# Minibinder mutations against a Knr4/Smi1-like protein

The target is a Knr4/Smi1-like domain-containing protein from an unclassified Chryseobacterium.

Target sequence: MKKVIFINKGLNNEDIKAVKCVDDKYMLLSYFVGQFRFLDDIQEVIDDLENVKNGLQTWGDIIYPLGNNWDIGYGNGSLDVENNVAYFLTGNKYNKSFKIPIQEFIDIMKDWKVFMT

Starting binder: MSEKVREEYEKLYEKLERFTRIRLRAFMTPEEVEENKEYYIVEYVLDIIVEVLEPILTEEDKEEIREEGRERMLEALDEVIEEIREHEQ

Predicted complex (target, then binder):
């Protein structure tokens, strides 16, 4: 079962594409994926995750100098990647923490890139 | 500037530029991003500096660091970028 779906919210001839979680517990995943509105930004994230998966870079190398985590939505949560697992960590009481395998995360980002093409 | 320092600066600049670009693209056109991103890269560096020093800073210190730091960093950034481009020729 997919954790997010991609929707087109176009209004008045505008093509507005967004990411929606299928269950509220995956809200941080939808926020993270959906923040990338440009294909080059999406591809850079895919490349980062593949480099981490393949041992070519650490997550620390990816997010330097921002500290230990990639912030999601200014305090809603953060993303940490360790041991080929992506940890989505809540920063408030409205979101939930969860984890997904890094390959699933890569696949979601690739599907988002295709949808945004 | 030494080769080692130049390499580390370029790596840091690329990272700061990337994260700044991602943030600005949420509410600016591509042209506006390119026109404004150096200003916001400097603001990002100042945020980091203020955060690191926060335990010893008053609010007045924070404002002084941001005002003086912004001008000096924008000027220094332009000088370093120009030097790097000349070196690559």
């Amino acid at each position: 079962m997919k954790k997010v779906i991609f929707i087109n919210k176009g209004l008045n001839n505008e093509d507005i594409k967004a990411v929606k979680c299928v269950d509220d517990k995956y809200m941080l995943l939808s926020y993270f994926v959906g923040q990338f509105r440009f294909l080059d930004d999406i591809q850079e994230v895919i490349d980062d995750l593949e480099n981490v998966k393949n041992g070519l870079q650490t997550w620390g190398d990816i997010i330097y100098p921002l500290g230990n985590n990639w912030d999601i939505g200014y305090g809603n949560g953060s993303l940490d990647v360790e041991n080929n697992v992506a940890y989505f960590l809540t920063g408030n009481k409205y979101n939930k923490s969860f984890k997904i395998p890094i390959q699933e995360f890569i696949d979601i980002m690739k599907d988002w890139k295709v949808f945004m093409t | 500037m030494s080769e080692k320092v130049r390499e580390e600066y370029e790596k840091l600049y690329e990272k700061l530029e990337r994260f700044t670009r991602i943030r600005l693209r949420a509410f600016m056109t591509p042209e506006e991003v390119e026109e404004n991103k150096e200003y916001y890269i400097v603001e990002y560096v100042l945020d980091i500096i203020v955060e690191v020093l926060e335990p010893i800073l008053t609010e007045e210190d924070k404002e002084e660091i941001r005002e003086e730091g912004r001008e000096r960093m924008l000027e220094a950034l332009d000088e370093v970028i120009e030097e790097i481009r000349e070196h690559e020729q």

Every structure and outcome here is a computed prediction, and no binding was measured.

## Leu12 to Ile, Arg18 to Tyr, Arg25 to Asn, Ile48 to Thr

In the binder's first helix, Leu12 rests on target Pro65, Arg18 pairs with Glu44 and Asp48, and Arg25 pairs with Asp40 and Asp41 beside Phe38. Ile48, in the second helix, grazes Pro65. What follows from mutating all four?

Result: The variant is predicted to be damaging, with no reliable placement on the target. Removing positive charges that face acidic residues is a plausible cause, though no mutation is isolated.

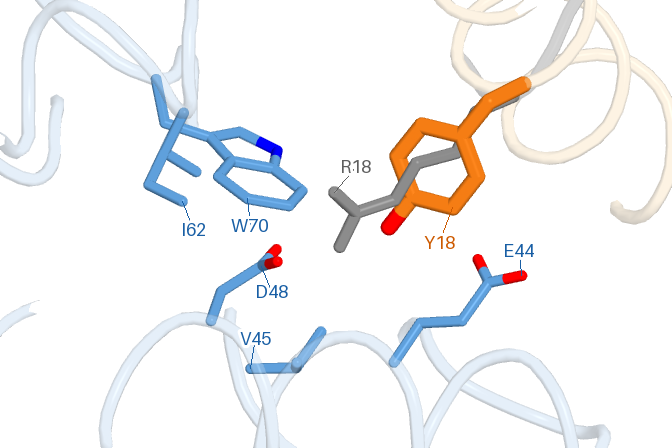
Arg18 to Tyr, overlaid on the earlier pose near Glu44 and Asp48, with the old side chain gray, the new one orange and target residues blue. The close-ups each come from a single predicted structure, whose polar contacts are dashed; the description keeps to bonds found in a majority of the models.

## Leu12 to Ile, Lys15 to Val, Phe19 to Met, Ile22 to Ala

Leu12 meets target Pro65, Lys15 hydrogen-bonds to the backbone of Asp61 and Ile62, Phe19 lies against Leu66 and Trp70, and Ile22 touches Phe36. How does this nonpolar set fare?

Result: The modelled interface deteriorates, and docking becomes uncertain. Valine cannot make lysine's side-chain hydrogen bonds and alanine covers less surface, so several losses may combine.

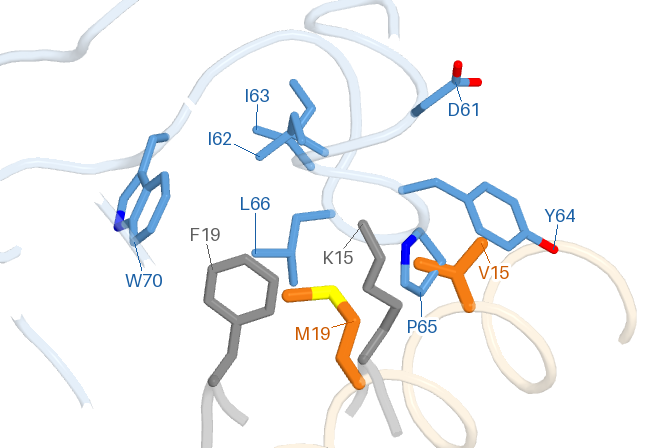
Lys15 to Val and Phe19 to Met, overlaid on the earlier pose near target Asp61, Ile62, Leu66 and Trp70.

## Arg25 to Asn

Binder Arg25 lies against target Phe38 and forms salt bridges with Asp40 and Asp41. Can a neutral amide stand in?

Result: This is a predicted loss, leaving no dependable pose. Asparagine probably lacks the reach and charge that suit the aspartates.

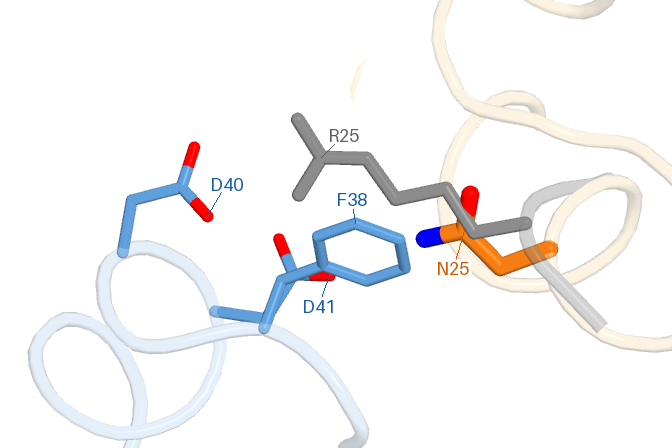
Arg25 to Asn, overlaid on the earlier pose beside target Phe38, Asp40 and Asp41.

## Phe19 to Tyr

The binder's Phe19 sits against target Leu66 and Trp70. What does an added hydroxyl do?

Result: It is predicted to be damaging, and the binder's position becomes unclear. This hydrophobic patch may offer the hydroxyl neither room nor a good partner.

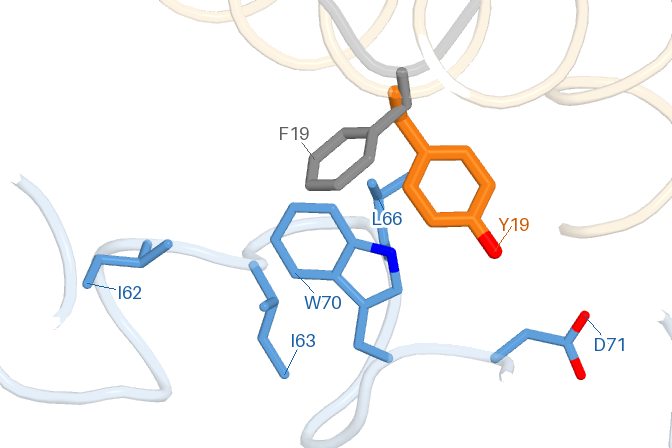
Phe19 to Tyr near target Ile62, Leu66 and Trp70.

## Arg21 to His

Arg21, in the binder's first helix, forms salt bridges with target Asp41 and Glu44. What happens with a shorter, mostly neutral side chain?

Result: The modelled interface improves greatly, and this variant becomes the incumbent, the design to beat. His21 makes no lasting contact, but the binder shifts. Leu16 gains target Leu66, Arg18 leans on Glu44 while losing its Asp48 salt bridge, and Ile22 takes over packing against Asp41 from Arg25. The benefit may come from this reseating.

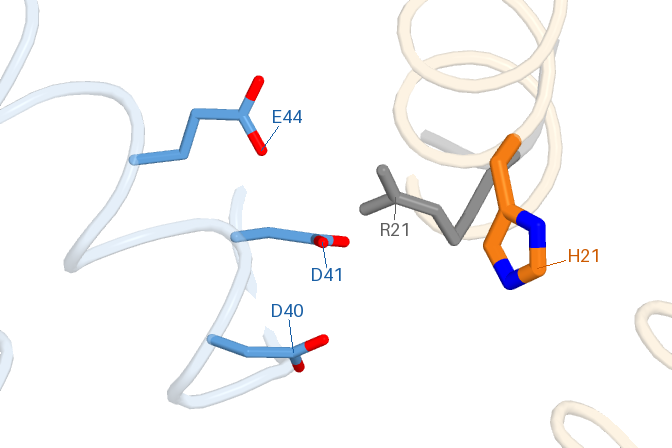
Arg21 to His near target Asp40, Asp41 and Glu44.

## Arg23 to Gln

Binder Arg23 only brushes target Trp70 and Asp71. Does its identity matter?

Result: The mutation brings a predicted loss. Gln23 has no stable contact, Lys15 loses its bond to the target's Ile62 backbone, Arg25 its salt bridge to Asp40, and Ile48 its packing against Leu66. Arg23 may help orient the helix, although its own faint contacts explain little.

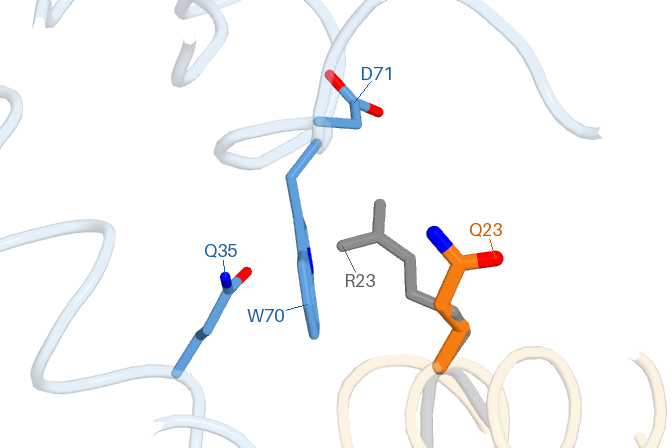
Arg23 to Gln near target Gln35, Trp70 and Asp71.

## Glu17 to Lys, His21 to Arg, Ile22 to Met, Val52 to Arg

Binder Glu17 and His21 have no persistent partners. Ile22 touches target Phe36, Asp41 and Glu44, while Val52, in the second helix, rests on Pro65. How does this combination compare?

Result: A large predicted gain makes it the incumbent. The pose shifts again: Arg21 pairs with target Asp40 and Asp41, Met22 spans Asp41 and Trp70, and Arg52 lies along Tyr64 and bonds to its backbone. Arg18 regains Asp48, while Lys17 remains unpartnered. Added positive charge and longer reach plausibly suit this acidic surface, but no single mutation can take the credit.

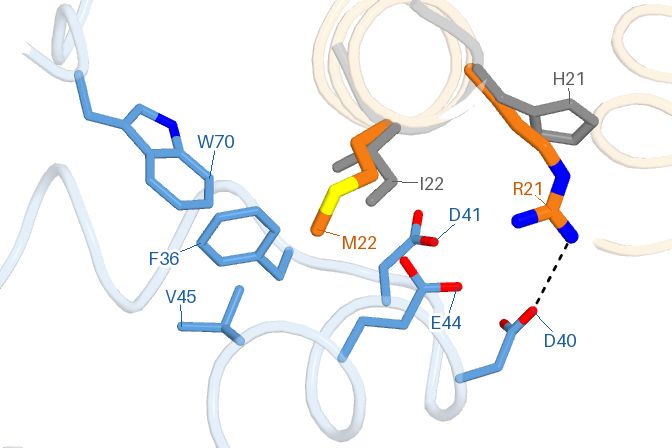
Ile22 to Met and His21 to Arg near target Asp40, Asp41 and Trp70.

## Ile48 to Val

The binder's Ile48 is in marginal contact with target Pro65. What does trimming one carbon do?

Result: It is predicted to be tolerated, and the incumbent stays. Val48 still grazes Pro65, and Met22 picks up target Glu44. The deleted carbon probably contributes little.

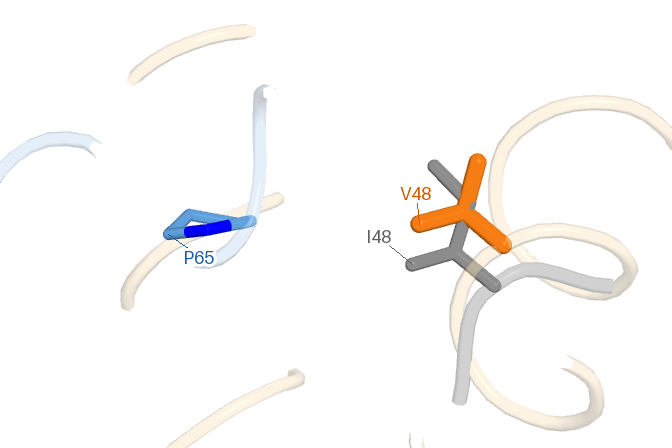
Ile48 to Val beside target Pro65.

## Leu16 to Asp, Arg25 to Glu, Ala26 to Lys, Glu83 to Asp

Binder Leu16 touches target Pro65, and Ala26 touches Gln35. Arg25 engages Phe38, Asp40 and Asp41 and shares a backbone hydrogen bond with Arg37. Glu83, in the third helix, skims Phe38. How are these charges received?

Result: The modelled interface deteriorates severely, with no trustworthy pose. Glu25 would face like charges and Asp16 would bring charge to a nonpolar contact, so either could be responsible.

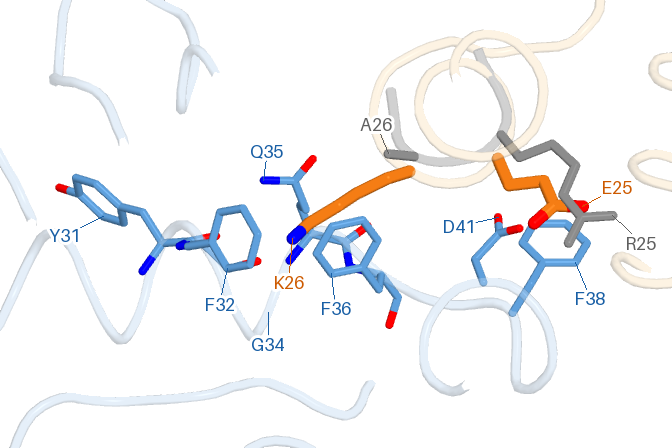
Arg25 to Glu and Ala26 to Lys, overlaid on the earlier pose near target Gln35, Phe38 and Asp41.

## Arg25 to Gly

Binder Arg25 contacts target Arg37, Phe38, Asp40 and Asp41. What if its side chain is removed?

Result: The predicted loss is large, and no convincing pose remains. Glycine forfeits the salt bridges and side-chain packing, and may also loosen the helix.

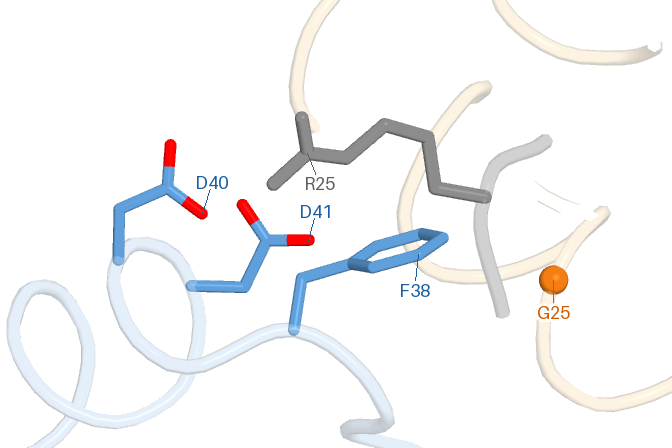
Arg25 to Gly near target Phe38, Asp40 and Asp41.

## Glu83 to Met

Binder Glu83 just reaches target Phe38. Does a nonpolar neighbour for that ring make a difference?

Result: The prediction is essentially unchanged, so the incumbent is kept. Met83 also only skims Phe38, probably too lightly to matter. Elsewhere, Arg21 loses target Asp40, and Arg52 moves its backbone bond from Tyr64 to Pro65.

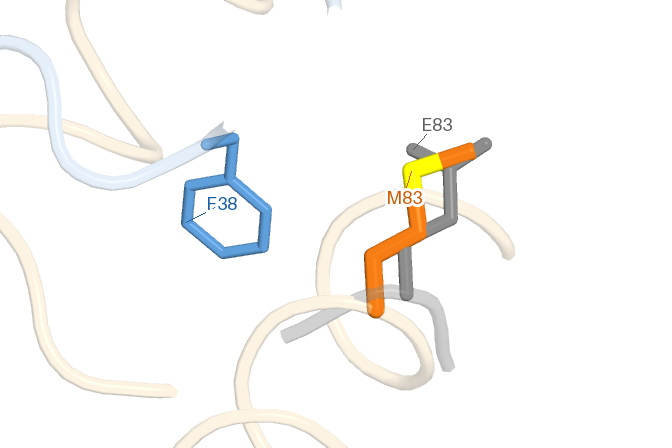
Glu83 to Met beside target Phe38.

## Lys15 to Ala, Arg25 to Asn, Phe27 to Trp, Ile84 to Met

Binder Lys15 bonds to the target's Asp61 backbone and touches Pro65, while Arg25 pairs with Asp40 and Asp41. Phe27 lies against Gln35 and Tyr74, and Ile84 brushes Phe38. What is the net effect?

Result: The variant is predicted to be damaging. Trp27 bonds to target Gln35 and spreads over Ile72, Gly73 and Tyr74, and Met84 stays peripheral. However, Ala15 keeps only Pro65, Asn25 trades salt bridges for a hydrogen bond to Asp41, and binder His87 releases Arg37. The lost polar contacts probably outweigh the added packing.

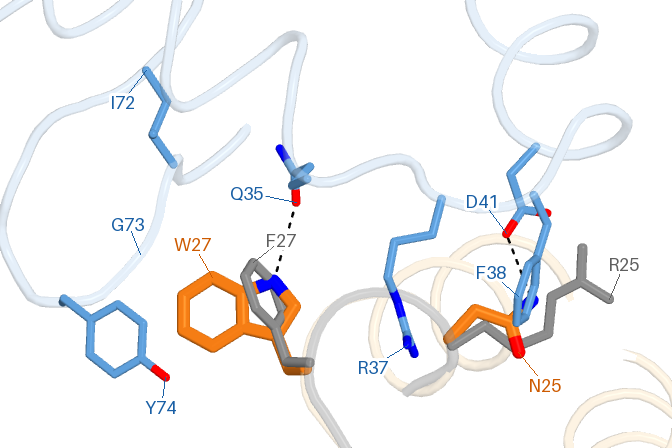
Arg25 to Asn and Phe27 to Trp near target Gln35, Phe38, Asp41 and Tyr74.

## Met22 to Arg, Arg25 to Lys, Ile48 to Leu, Arg52 to Ala

Binder Met22 touches target Asp41 and Trp70, Arg25 pairs with Asp40 and Asp41, Ile48 grazes Pro65, and Arg52 holds Tyr64. What comes of redistributing the positive charge?

Result: The modelled interface deteriorates sharply. Arg22 adds a salt bridge to target Glu44 and Lys25 retains both aspartates, but Leu48 stays marginal and Ala52 gives up the Tyr64 bond. That loss may contribute, as may confining Arg22's charge among target Phe36, Val45 and Trp70.

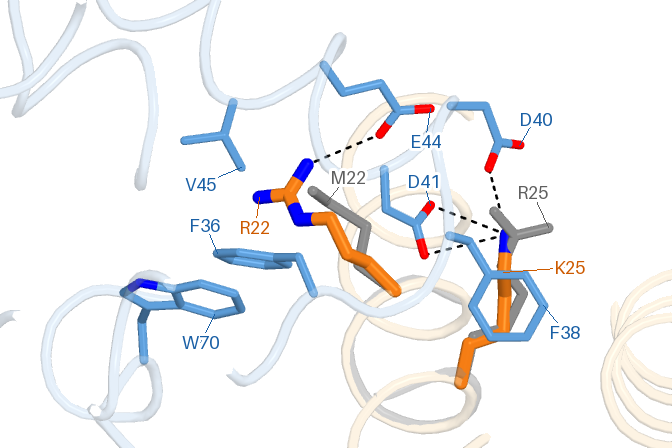
Met22 to Arg and Arg25 to Lys near target Phe36, Asp40, Asp41, Glu44 and Trp70.

## Met22 to Phe, Arg25 to Asn, Phe27 to Leu, Glu83 to Leu

Binder Met22 meets target Asp41 and Trp70, Arg25 the aspartate pair, Phe27 Gln35 and Tyr74, and Glu83 the edge of Phe38. How do uncharged replacements perform?

Result: A large predicted loss follows, without a credible pose. Asn25 is a suspect, having been damaging alone in the starting binder, and rigid Phe22 may fit less easily than methionine.

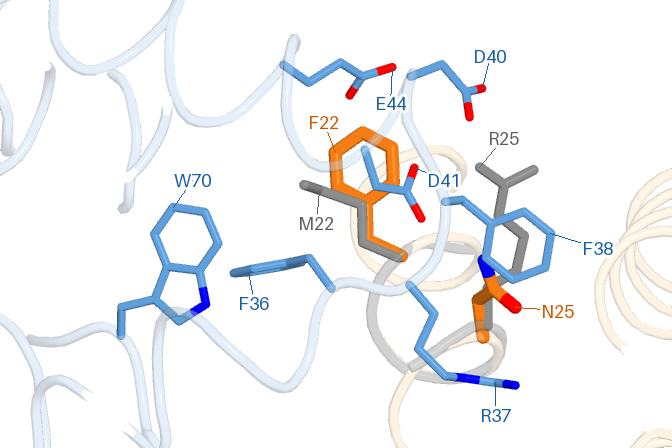
Met22 to Phe and Arg25 to Asn, overlaid on the earlier pose near target Phe38, Asp40, Asp41 and Trp70.

## Glu7 to Gln, Met22 to Arg, Arg25 to Lys, His87 to Arg

Binder Glu7 has no regular partner, Met22 touches target Asp41 and Trp70, and Arg25 pairs with Asp40 and Asp41. His87, in the third helix, bonds to the Arg37 backbone and rests against Arg37 and Phe38. How does a more positive binder fare?

Result: The change is predicted to be highly damaging. Gln7 remains free, and Arg87 keeps the backbone bond but sits near target Arg37's like charge. Arg22 takes Glu44 as Arg18 loses that salt bridge, and Lys25 keeps the aspartates but drops the Arg37 bond. Arg22 with Lys25 now accompanies a large loss even with Arg52 intact, which implicates the pair without separating them.

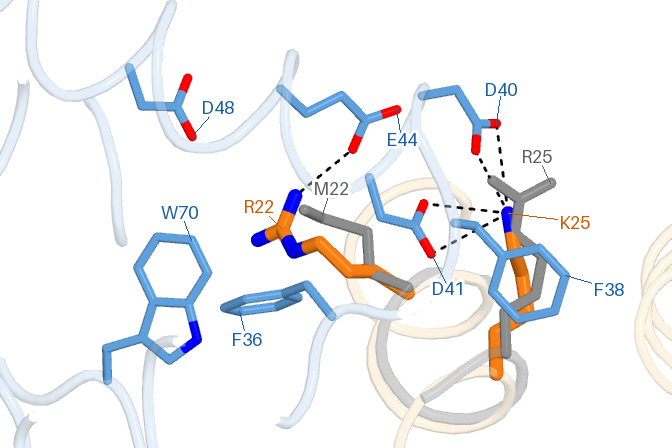
Met22 to Arg and Arg25 to Lys near target Phe38, Asp40, Asp41, Glu44 and Trp70.

## Lys17 to Glu, Leu24 to Ala, Pro30 to Ala, Arg52 to Ile

Binder Lys17, Leu24 and Pro30 make no sustained target contacts, while Arg52 lies along target Tyr64 and bonds to its backbone. What do these mutations do together?

Result: The modelled interface deteriorates. Glu17 and Ala30 stay clear of the target, and Ala24 brushes Arg37. Ile52 touches Pro65 instead of Tyr64, and Arg21 loses Asp40. The missing Tyr64 contact and reduced positive charge are plausible causes.

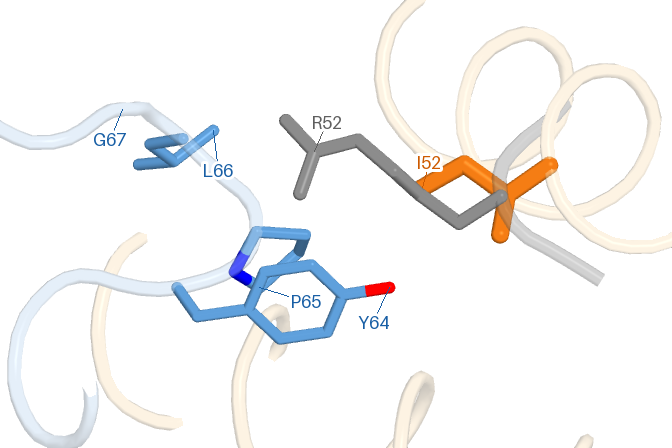
Arg52 to Ile near target Tyr64 and Pro65.

## What the target favors

The best design differs from the start by Glu17 to Lys, Ile22 to Met and Val52 to Arg. Its modelled interface is confident and greatly improved.

Final binder: MSEKVREEYEKLYEKLKRFTRMRLRAFMTPEEVEENKEYYIVEYVLDIIVERLEPILTEEDKEEIREEGRERMLEALDEVIEEIREHEQ

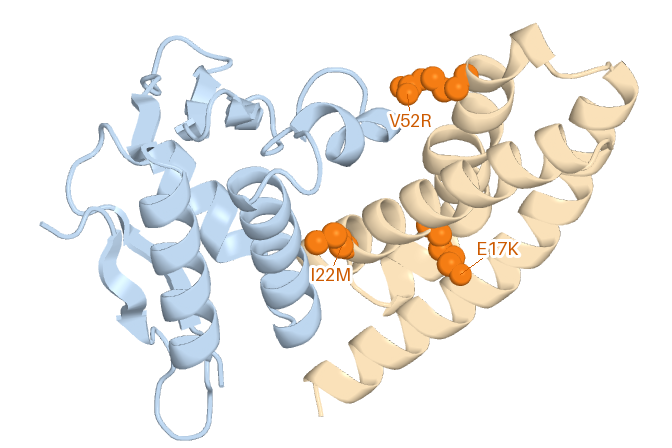
The final complex, with the target pale blue, the binder pale orange and side chains that differ from the start as orange spheres.

The predictions favor long, positive side chains facing the target's acidic residues: binder Arg18 at Glu44 and Asp48, and Arg21 and Arg25 at Asp40 and Asp41. Arg25 has the strongest support, whereas position 21 also does well as histidine in a different pose.

Binder Leu12, Leu16 and Phe19 supply nonpolar cover around target Pro65, with Phe19 extending to Leu66 and Trp70. Flexible Met22 also reaches Trp70, and Ala26 and Phe27 meet Gln35. Lys15, Arg52 and His87 provide hydrogen bonds to the target backbone at Asp61, Tyr64 and Arg37, although these residues are only tested in combination. Val48 and Met83 are each tolerated at the rim.

The predictions argue against short or acidic residues at binder position 25, tyrosine at 19 and glutamine at 23. Less certainly, they disfavor Arg22 combined with Lys25, small or nonpolar replacements for Arg52, and positive charge beside target Arg37.